A methionine on a helix of the target, a Smr/MutS family protein from Mycoplasmopsis, lay at the center of this site, with aromatic and acidic side chains in the turns beyond it. Against it sat a 64-residue minibinder of two helices. The structures and the effects on binding described here are a prediction model's estimates, presumably sensible ones, and none was measured.

Target sequence: MKKRHVVDLHGLTVQEALSKVMLAWDDAFENYCDELQVITGKGSGALKTSVEDMLIKEGHQYYEEPDTSSFIINITDEVEEDPLDSDKYN

Starting binder: SRDRARLRWLAQRVQYLERIIRNNPGLSPEGRAFYFRLYRVFDALYRAQEFVVFEEEQRERRQQ

Structure prediction before any mutation:
């Protein structure tokens, strides 16, 4: 089962929302979570657009969960790790 | 490893915030101060994580 950390951005400015996402992401690492759920809400769309722009520009794996007005971000460590390199140190 | 992935993520945060502070001429003084405080937080987290990864590498070396 995947462990999910949740952050809710409703009512925030874009600046506050982006900072909250970044801090929640670090918390998700600290708590050994596999996914970060970012609730953007259905408001003006400015939060949704700004969060998605960051995700696309930085190349993160994510999908939308429309029922919760959320992005679900994969924060596992699979892309940059070489499993054979890890074995070299053991 | 997860610790190395977190270090890379934190490095990415520090670089991103530094670029916003330096390269966003439309940023208000309040906005700049806000991003600078956030930069200091992520820089501190990055430095702490550097130590975590360094310690793990030293332990791995001793086990070889």
């Amino acid at each position: 089962m995947k462990k999910r950390h949740v952050v809710d951005l409703h009512g925030l400015t874009v600046q506050e929302a982006l900072s909250k996402v970044m801090l929640a992401w670090d918390d998700a690492f600290e708590n050994y979570c596999d996914e970060l759920q970012v609730i953007t809400g259905k408001g003006s769309g400015a939060l949704k657009t700004s969060v998605e722009d960051m995700l696309i520009k930085e190349g993160h794996q994510y999908y939308e969960e429309p029922d919760t007005s959320s992005f679900i971000i994969n924060i596992t460590d699979e892309v940059e790790e070489d499993p054979l390199d890890s074995d070299k140190y053991n | 490893s997860r610790d190395r992935a977190r270090l890379r993520w934190l490095a990415q945060r520090v670089q991103y915030l530094e670029r916003i502070i330096r390269n966003n001429p439309g940023l208000s003084p309040e906005g700049r101060a806000f991003y600078f405080r956030l930069y200091r937080v992520f820089d501190a987290l990055y430095r702490a994580q550097e130590f975590v990864v360094f310690e793990e590498e030293q332990r791995e070396r001793r086990q070889q």

That methionine, Met22, was surrounded by Trp9, Arg13 and Tyr16 from the binder's first helix and Phe42 from its second. On one side, binder Arg2 and Arg6 lay against the target's Phe29. On the other, binder Phe34, Tyr35 and Leu38 covered the target's Gln15, Ser19 and Leu23.

The first candidate, Ala11Gly + Gln15Arg, left predicted binding about the same. Neither of these first-helix positions made steady contact with the target before or after the change, and the starting design stayed in place.

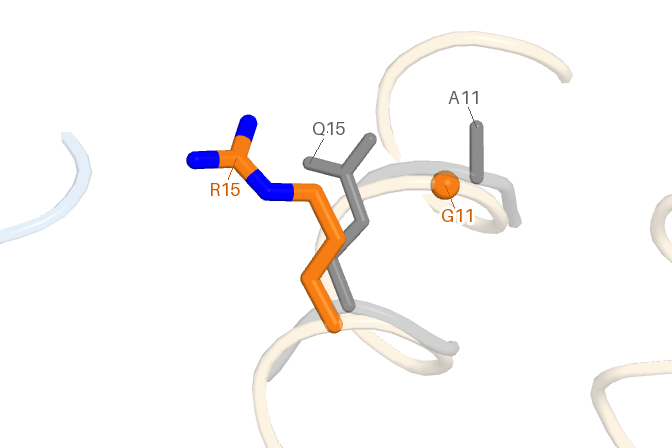
Ala11Gly + Gln15Arg, with old side chains in gray and new ones in orange; target residues, blue in the close-ups, are too distant to appear here. Dashes in these pictures mark polar contacts in a single prediction; the text goes by what most predictions agree on, which may be fewer bonds.

With Leu10Met + Arg13Gly, the modelled interaction got much weaker. Position 10 only grazed the target's Asp26 with either side chain. Arg13 had rested on target Met22 and formed a salt bridge with Glu58, and glycine gave up both, while binder Tyr16 left Met22 for the target's Met54 and Lys57. Glycine may also have loosened the helix, though the effects of the two edits could not be separated.

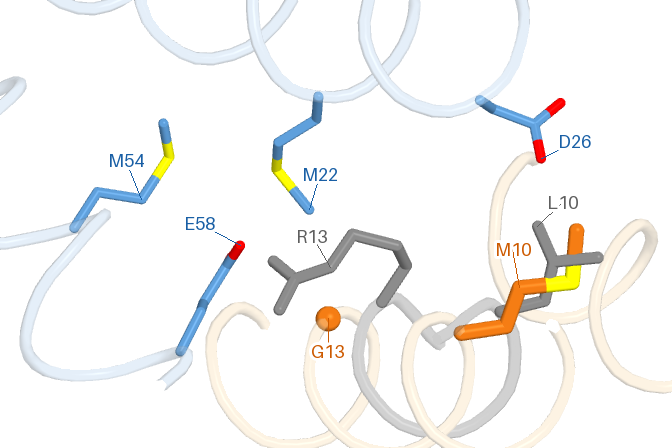
Leu10Met + Arg13Gly beside target Met22, Asp26, Met54 and Glu58.

Arg6Asn + Leu38Thr was predicted to be severely damaging. Arg6 had bridged the target's Asp26 and Glu30, and Leu38 had covered its Ser19 and Leu23. The edited binder could not be placed reliably, so there were no new contacts to read. Removing a charge from one helix and hydrophobic surface from the other plausibly undermined two footholds at once.

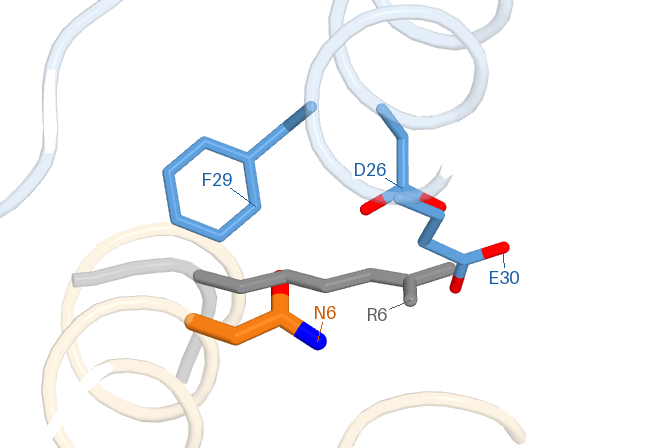
Arg6Asn with target Asp26, Phe29 and Glu30.

Phe34His, on the second helix, was predicted to be tolerated, with no gain to carry forward. The phenyl ring had leaned on the target's Gln15 and Ser19, whereas the imidazole made a hydrogen bond to Ser19, apparently an even trade on this polar patch.

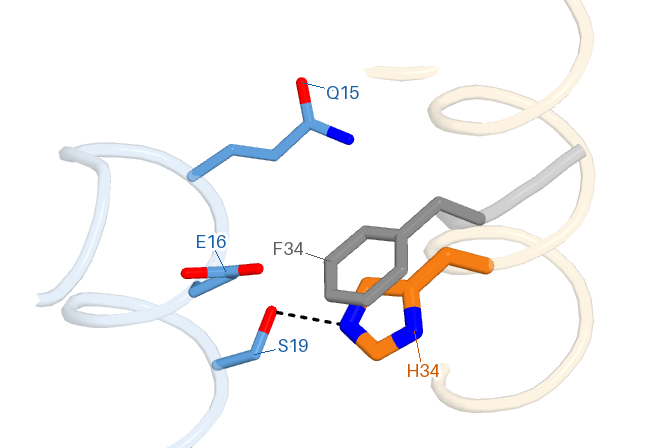
Phe34His near target Gln15, Glu16 and Ser19.

Arg4His + Glu60Met made no appreciable difference to computed binding and was set aside. These positions lay near opposite ends of the binder chain, and neither the old nor the new side chains engaged the target steadily.

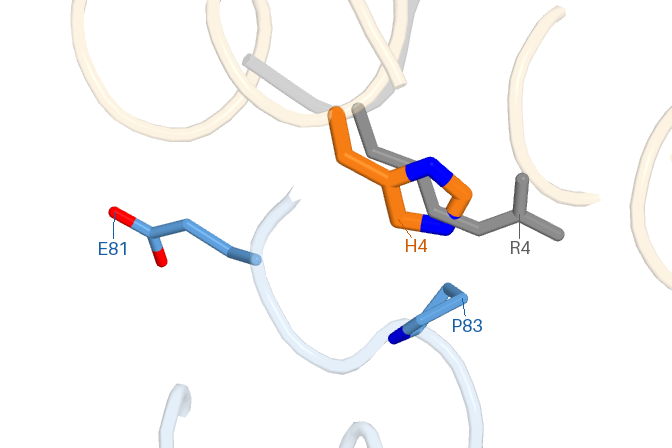
Arg4His, with target Glu81 and Pro83.

Gln15Arg + Leu45Arg was predicted to improve binding, and it became the best design so far. On the second helix, Leu45 had only brushed the target's Asp26, but arginine formed a salt bridge with it. Binder Ala5 also settled against target Phe29. Since Arg15 still had no steady partner, the likelier source of the gain was position 45, where a positive charge replaced a hydrocarbon beside a carboxylate.

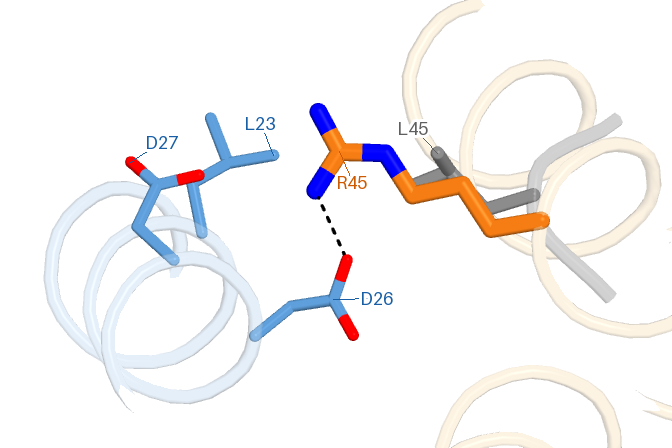
Leu45Arg alongside target Leu23, Asp26 and Asp27.

On that background, Ala5Lys + Leu10Tyr was computed to be roughly neutral and was not kept. The lysine reached the target's Val79 and hydrogen-bonded to the backbone of Ile75 and Asp77, while the tyrosine bonded to target Asp26. However, the binder shifted, its Arg6 lost the bridge to Asp26, and its Arg2 let go of the backbone at target Ala28 and Cys33. The gains and losses seem to have cancelled.

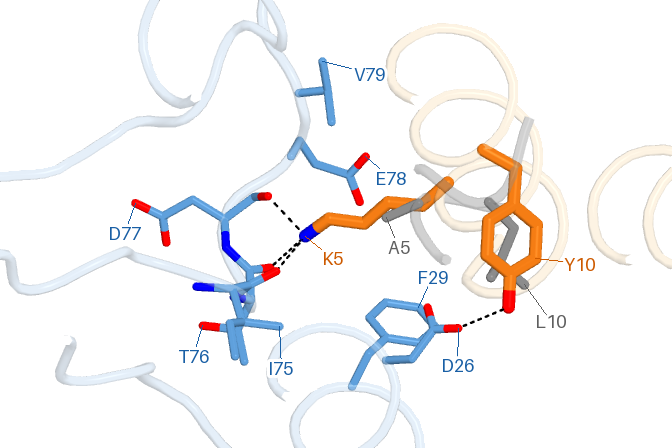
Ala5Lys + Leu10Tyr with target Asp26, Phe29 and the stretch from Ile75 to Val79.

Arg4Asn + Arg45Val was expected to hurt badly. Position 4 again had no steady contact, but valine, short and uncharged, could not keep the salt bridge to target Asp26, and binder Ala5 came away from target Phe29. This undid the contacts gained with Arg45, which pointed to that position as the cause.

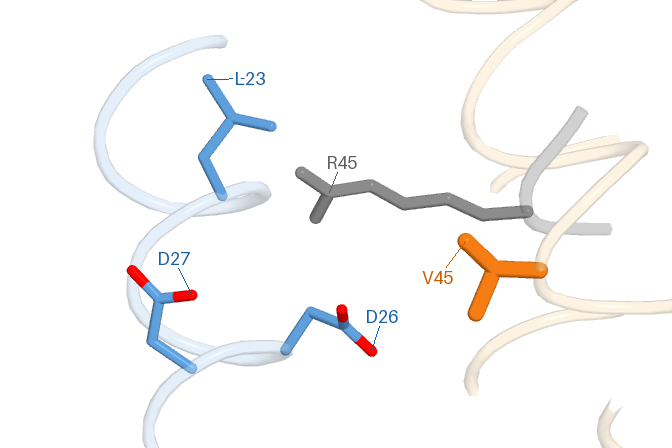
Arg45Val facing target Leu23, Asp26 and Asp27.

The single edit Trp9Phe was predicted to impair binding greatly. The indole had spanned the target's Met22, Trp25, Phe29 and His60. The smaller ring kept the aromatic partners and touched Asp26 but lost Met22, and new contacts from binder Arg13, Tyr16 and Leu17 did not compensate. This surface appeared to need the full breadth of tryptophan.

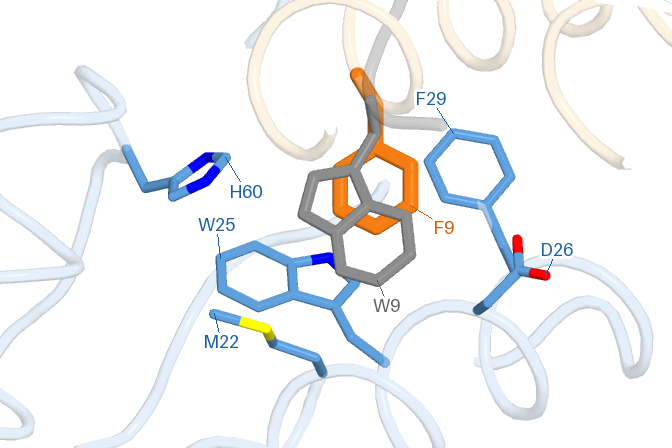
Trp9Phe among target Met22, Trp25, Asp26, Phe29 and His60.

After Arg2Phe, the modelled interaction was about as strong as before, and arginine was retained. It had hydrogen-bonded to the target backbone at Ala28, Phe29 and Cys33. Phenylalanine cannot make those bonds, but it stayed against Phe29 and Tyr32 and extended to Ile75 and Val79. The added hydrophobic contact may have offset both the missing bonds and the lost bridge between binder Arg6 and target Glu30.

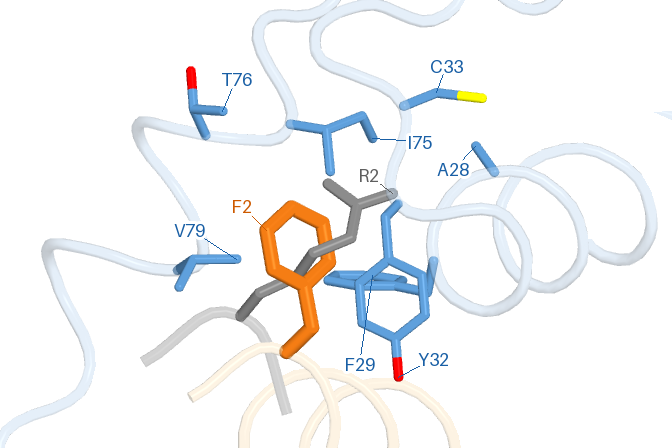
Arg2Phe amid target residues including Phe29, Tyr32, Ile75 and Val79.

Arg13Ser was computed to be favorable and joined the best design so far. Serine scarcely reached target Met22 and gave up the salt bridge to Glu58, but its neighbors gained: binder Gln12 hydrogen-bonded to the side chain and backbone of Glu58, and binder Tyr16 met target Met54. The long arginine had perhaps been in their way. Glycine would also have made room, but it is poorer in a helix and had been tried only alongside Leu10Met.

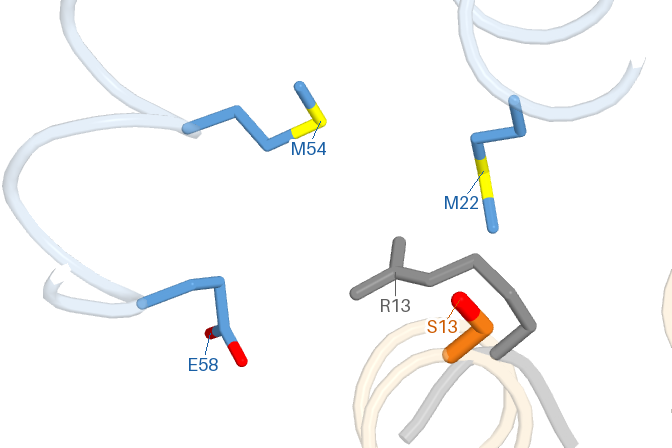
Arg13Ser with target Met22, Met54 and Glu58.

Gln12Asn made the modelled interaction weaker. The amide was the same, but on a side chain shorter by one methylene it lost the hydrogen bonds to target Glu58 and merely skimmed that residue and His60. In this pose, reach seemed to matter.

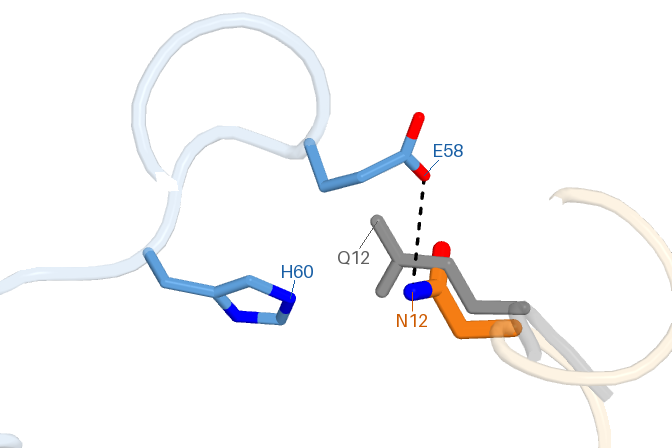
Gln12Asn next to target Glu58 and His60.

Arg19Ser + Tyr35Leu was computed to be strongly unfavorable. Binder Arg19 had by now formed a salt bridge with target Glu58. Serine made no steady contact, and binder Gln12 also left Glu58, bonding to target His60 instead. Leucine still lay against the target's Gln15 as tyrosine had, so the disruption around Glu58 was the more apparent explanation.

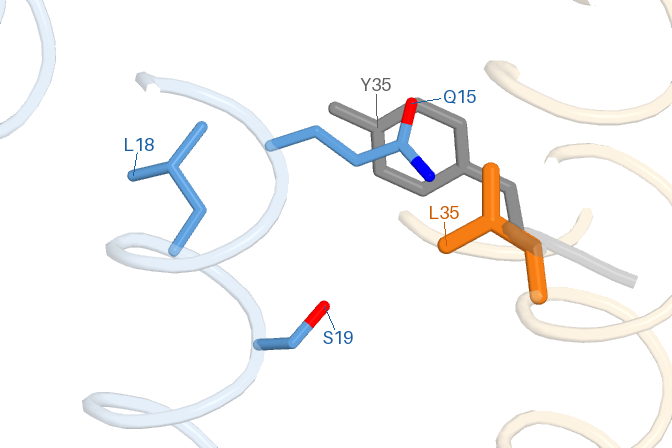
Tyr35Leu beside target Gln15, Leu18 and Ser19.

Gln12Gly on its own was predicted to be very damaging. With no side chain, position 12 lost its hydrogen bonds to target Glu58, and no new contact appeared in exchange. Extra flexibility in the middle of the first helix may have added to the cost.

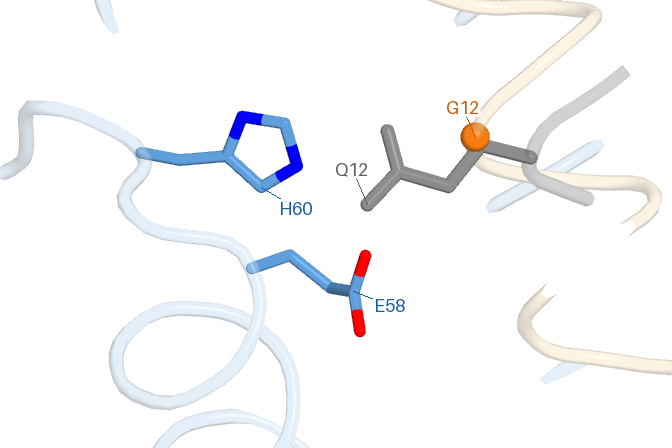
Gln12Gly with target Glu58 and His60.

Ala11Gly + Phe34His was expected to hurt. Histidine stayed against the target's Gln15 and hydrogen-bonded to Ser19, while position 11 still had no steady partner, so the contacts did not explain the decline. Each edit had appeared in a neutral candidate earlier, though on the starting sequence.

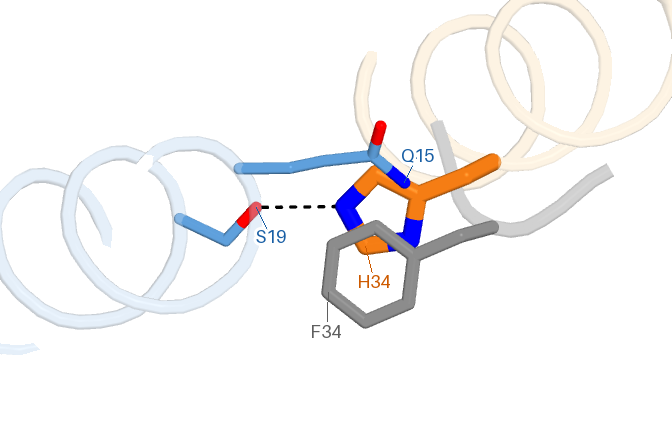
Phe34His by target Gln15 and Ser19.

Phe34His + Phe42Met was predicted to impair binding sharply. Histidine bonded to the target's Ser19 and the backbone of its Gln15. Phe42 had covered target Met22 and Leu23, whereas methionine held only Met22. Farther off, binder Trp9 lost target Phe29, and binder Arg2 lost part of its hold on the target backbone. Replacing both phenyl rings may have thinned the second helix's hydrophobic face too much.

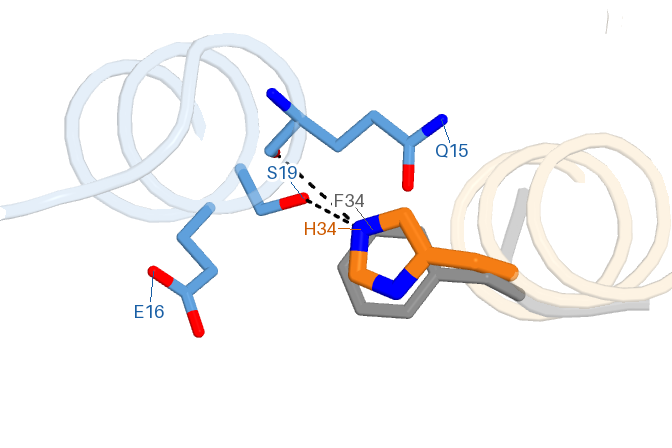
Phe34His with target Gln15, Glu16 and Ser19.

Arg2His + Arg45Asn was predicted to be tolerated, but it did not displace the best design so far. Asparagine lost the salt bridge to target Asp26, while histidine stayed on the target's Phe29 and Tyr32 and added a hydrogen bond to Asp77. The binder moved, and its Ser13 replaced Gln12 in bonding to target Glu58. The rearrangement may explain why losing Arg45 cost so little this time.

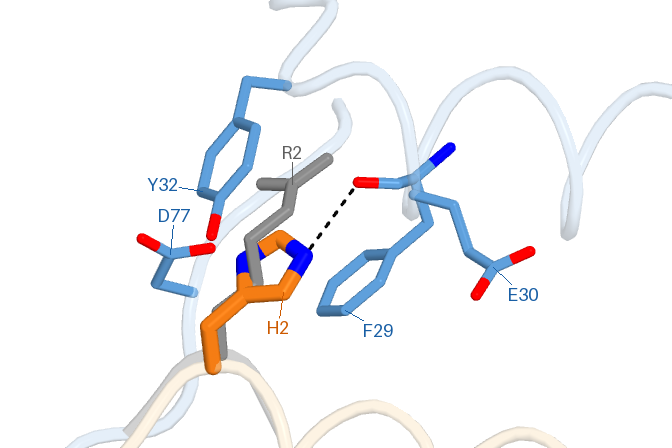
Arg2His near target Phe29, Glu30, Tyr32 and Asp77, with the old binder superimposed on the new pose.

Gln12Gly + Phe42Met was predicted to be advantageous, and both edits were carried forward. Locally there were only losses: glycine gave up the hydrogen bonds to target Glu58, and methionine kept target Met22 but not Leu23. Yet the binder resettled. Its Trp9 left the target's Phe29, reached Val21 and hydrogen-bonded to the backbone of Met22, while its Arg6 came to lie on target Trp25. Gln12Gly alone had been very unfavorable in the model, so the benefit depended on the pairing. Perhaps trimming one helix and adding a pliable side chain to the other let the tryptophan sit deeper.

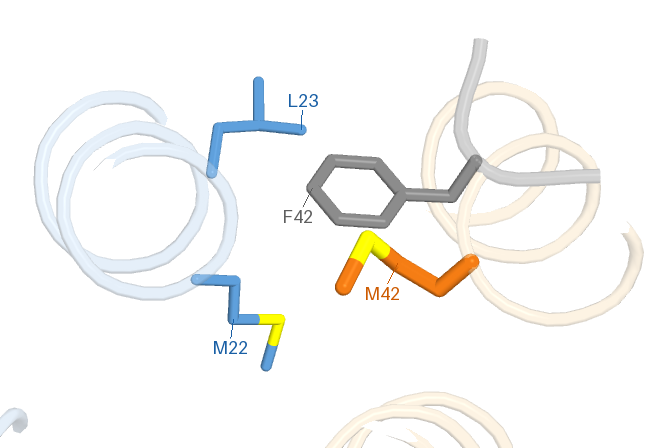
Phe42Met against target Met22 and Leu23.

With Leu10Gln + Arg15Met, the modelled interaction became far weaker. Binder Arg15, without a partner when first introduced, had since formed a salt bridge to target Glu58, which methionine could not maintain. Glutamine gained a hydrogen bond to target Asp26, but the pose changed, pulling binder Trp9 off the target's Val21 and Met54 and binder Arg6 off Trp25. Either edit could have prompted that movement.

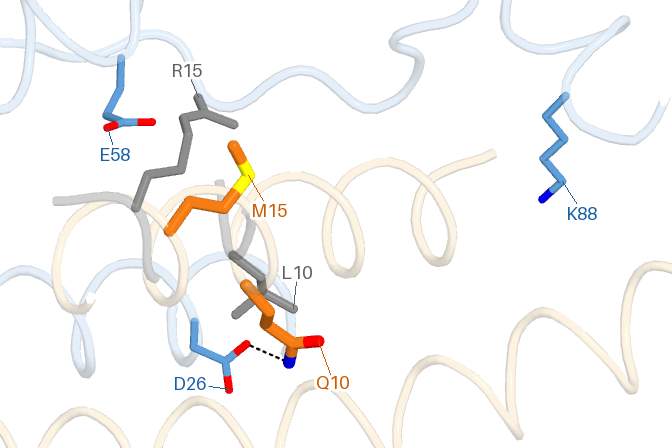
Leu10Gln + Arg15Met with target Asp26, Glu58 and Lys88.

The best design overall carried Gln12Gly + Arg13Ser + Gln15Arg + Phe42Met + Leu45Arg. It was predicted to bind far better than the starting design, and its interface was modelled with confidence.

Final binder: SRDRARLRWLAGSVRYLERIIRNNPGLSPEGRAFYFRLYRVMDARYRAQEFVVFEEEQRERRQQ

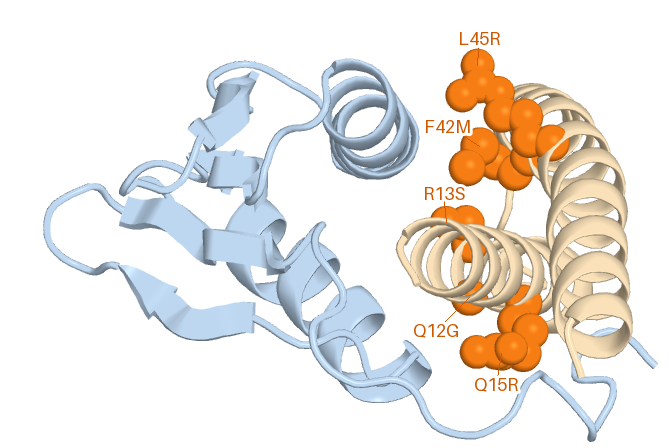
The whole final complex, with the target in pale blue, the binder in pale orange and the side chains that differ from the start as orange spheres.

The predictions favored a hydrophobic center built around the target's Met22. Tryptophan at binder position 9 anchored it, finally lying among target Val21, Met22, Trp25, Met54, Leu55, His60 and Ile73. Binder Tyr16, Leu17 and Met42 closed around the same methionine, with Tyr16 also bonding to target Asp53, and a small serine was preferred to arginine at 13. Binder Phe34, Tyr35 and Leu38 extended the packing along the target helix.

Around that center, the predictions favored long, positive side chains facing the target's acids: Arg6 for Asp26 and Glu30, Arg45 for Asp26, Arg15 and Arg19 for Glu58, and the never-edited Arg8 for Asp77. Binder position 2 accepted either arginine or an aromatic ring against target Phe29 and Tyr32. The changes to avoid were shrinking Trp9, replacing both Phe34 and Phe42, and removing those flanking salt bridges without compensating contacts. Position 12 depended on its surroundings, favoring glutamine while Phe42 was present and benefiting from glycine only in the company of Met42.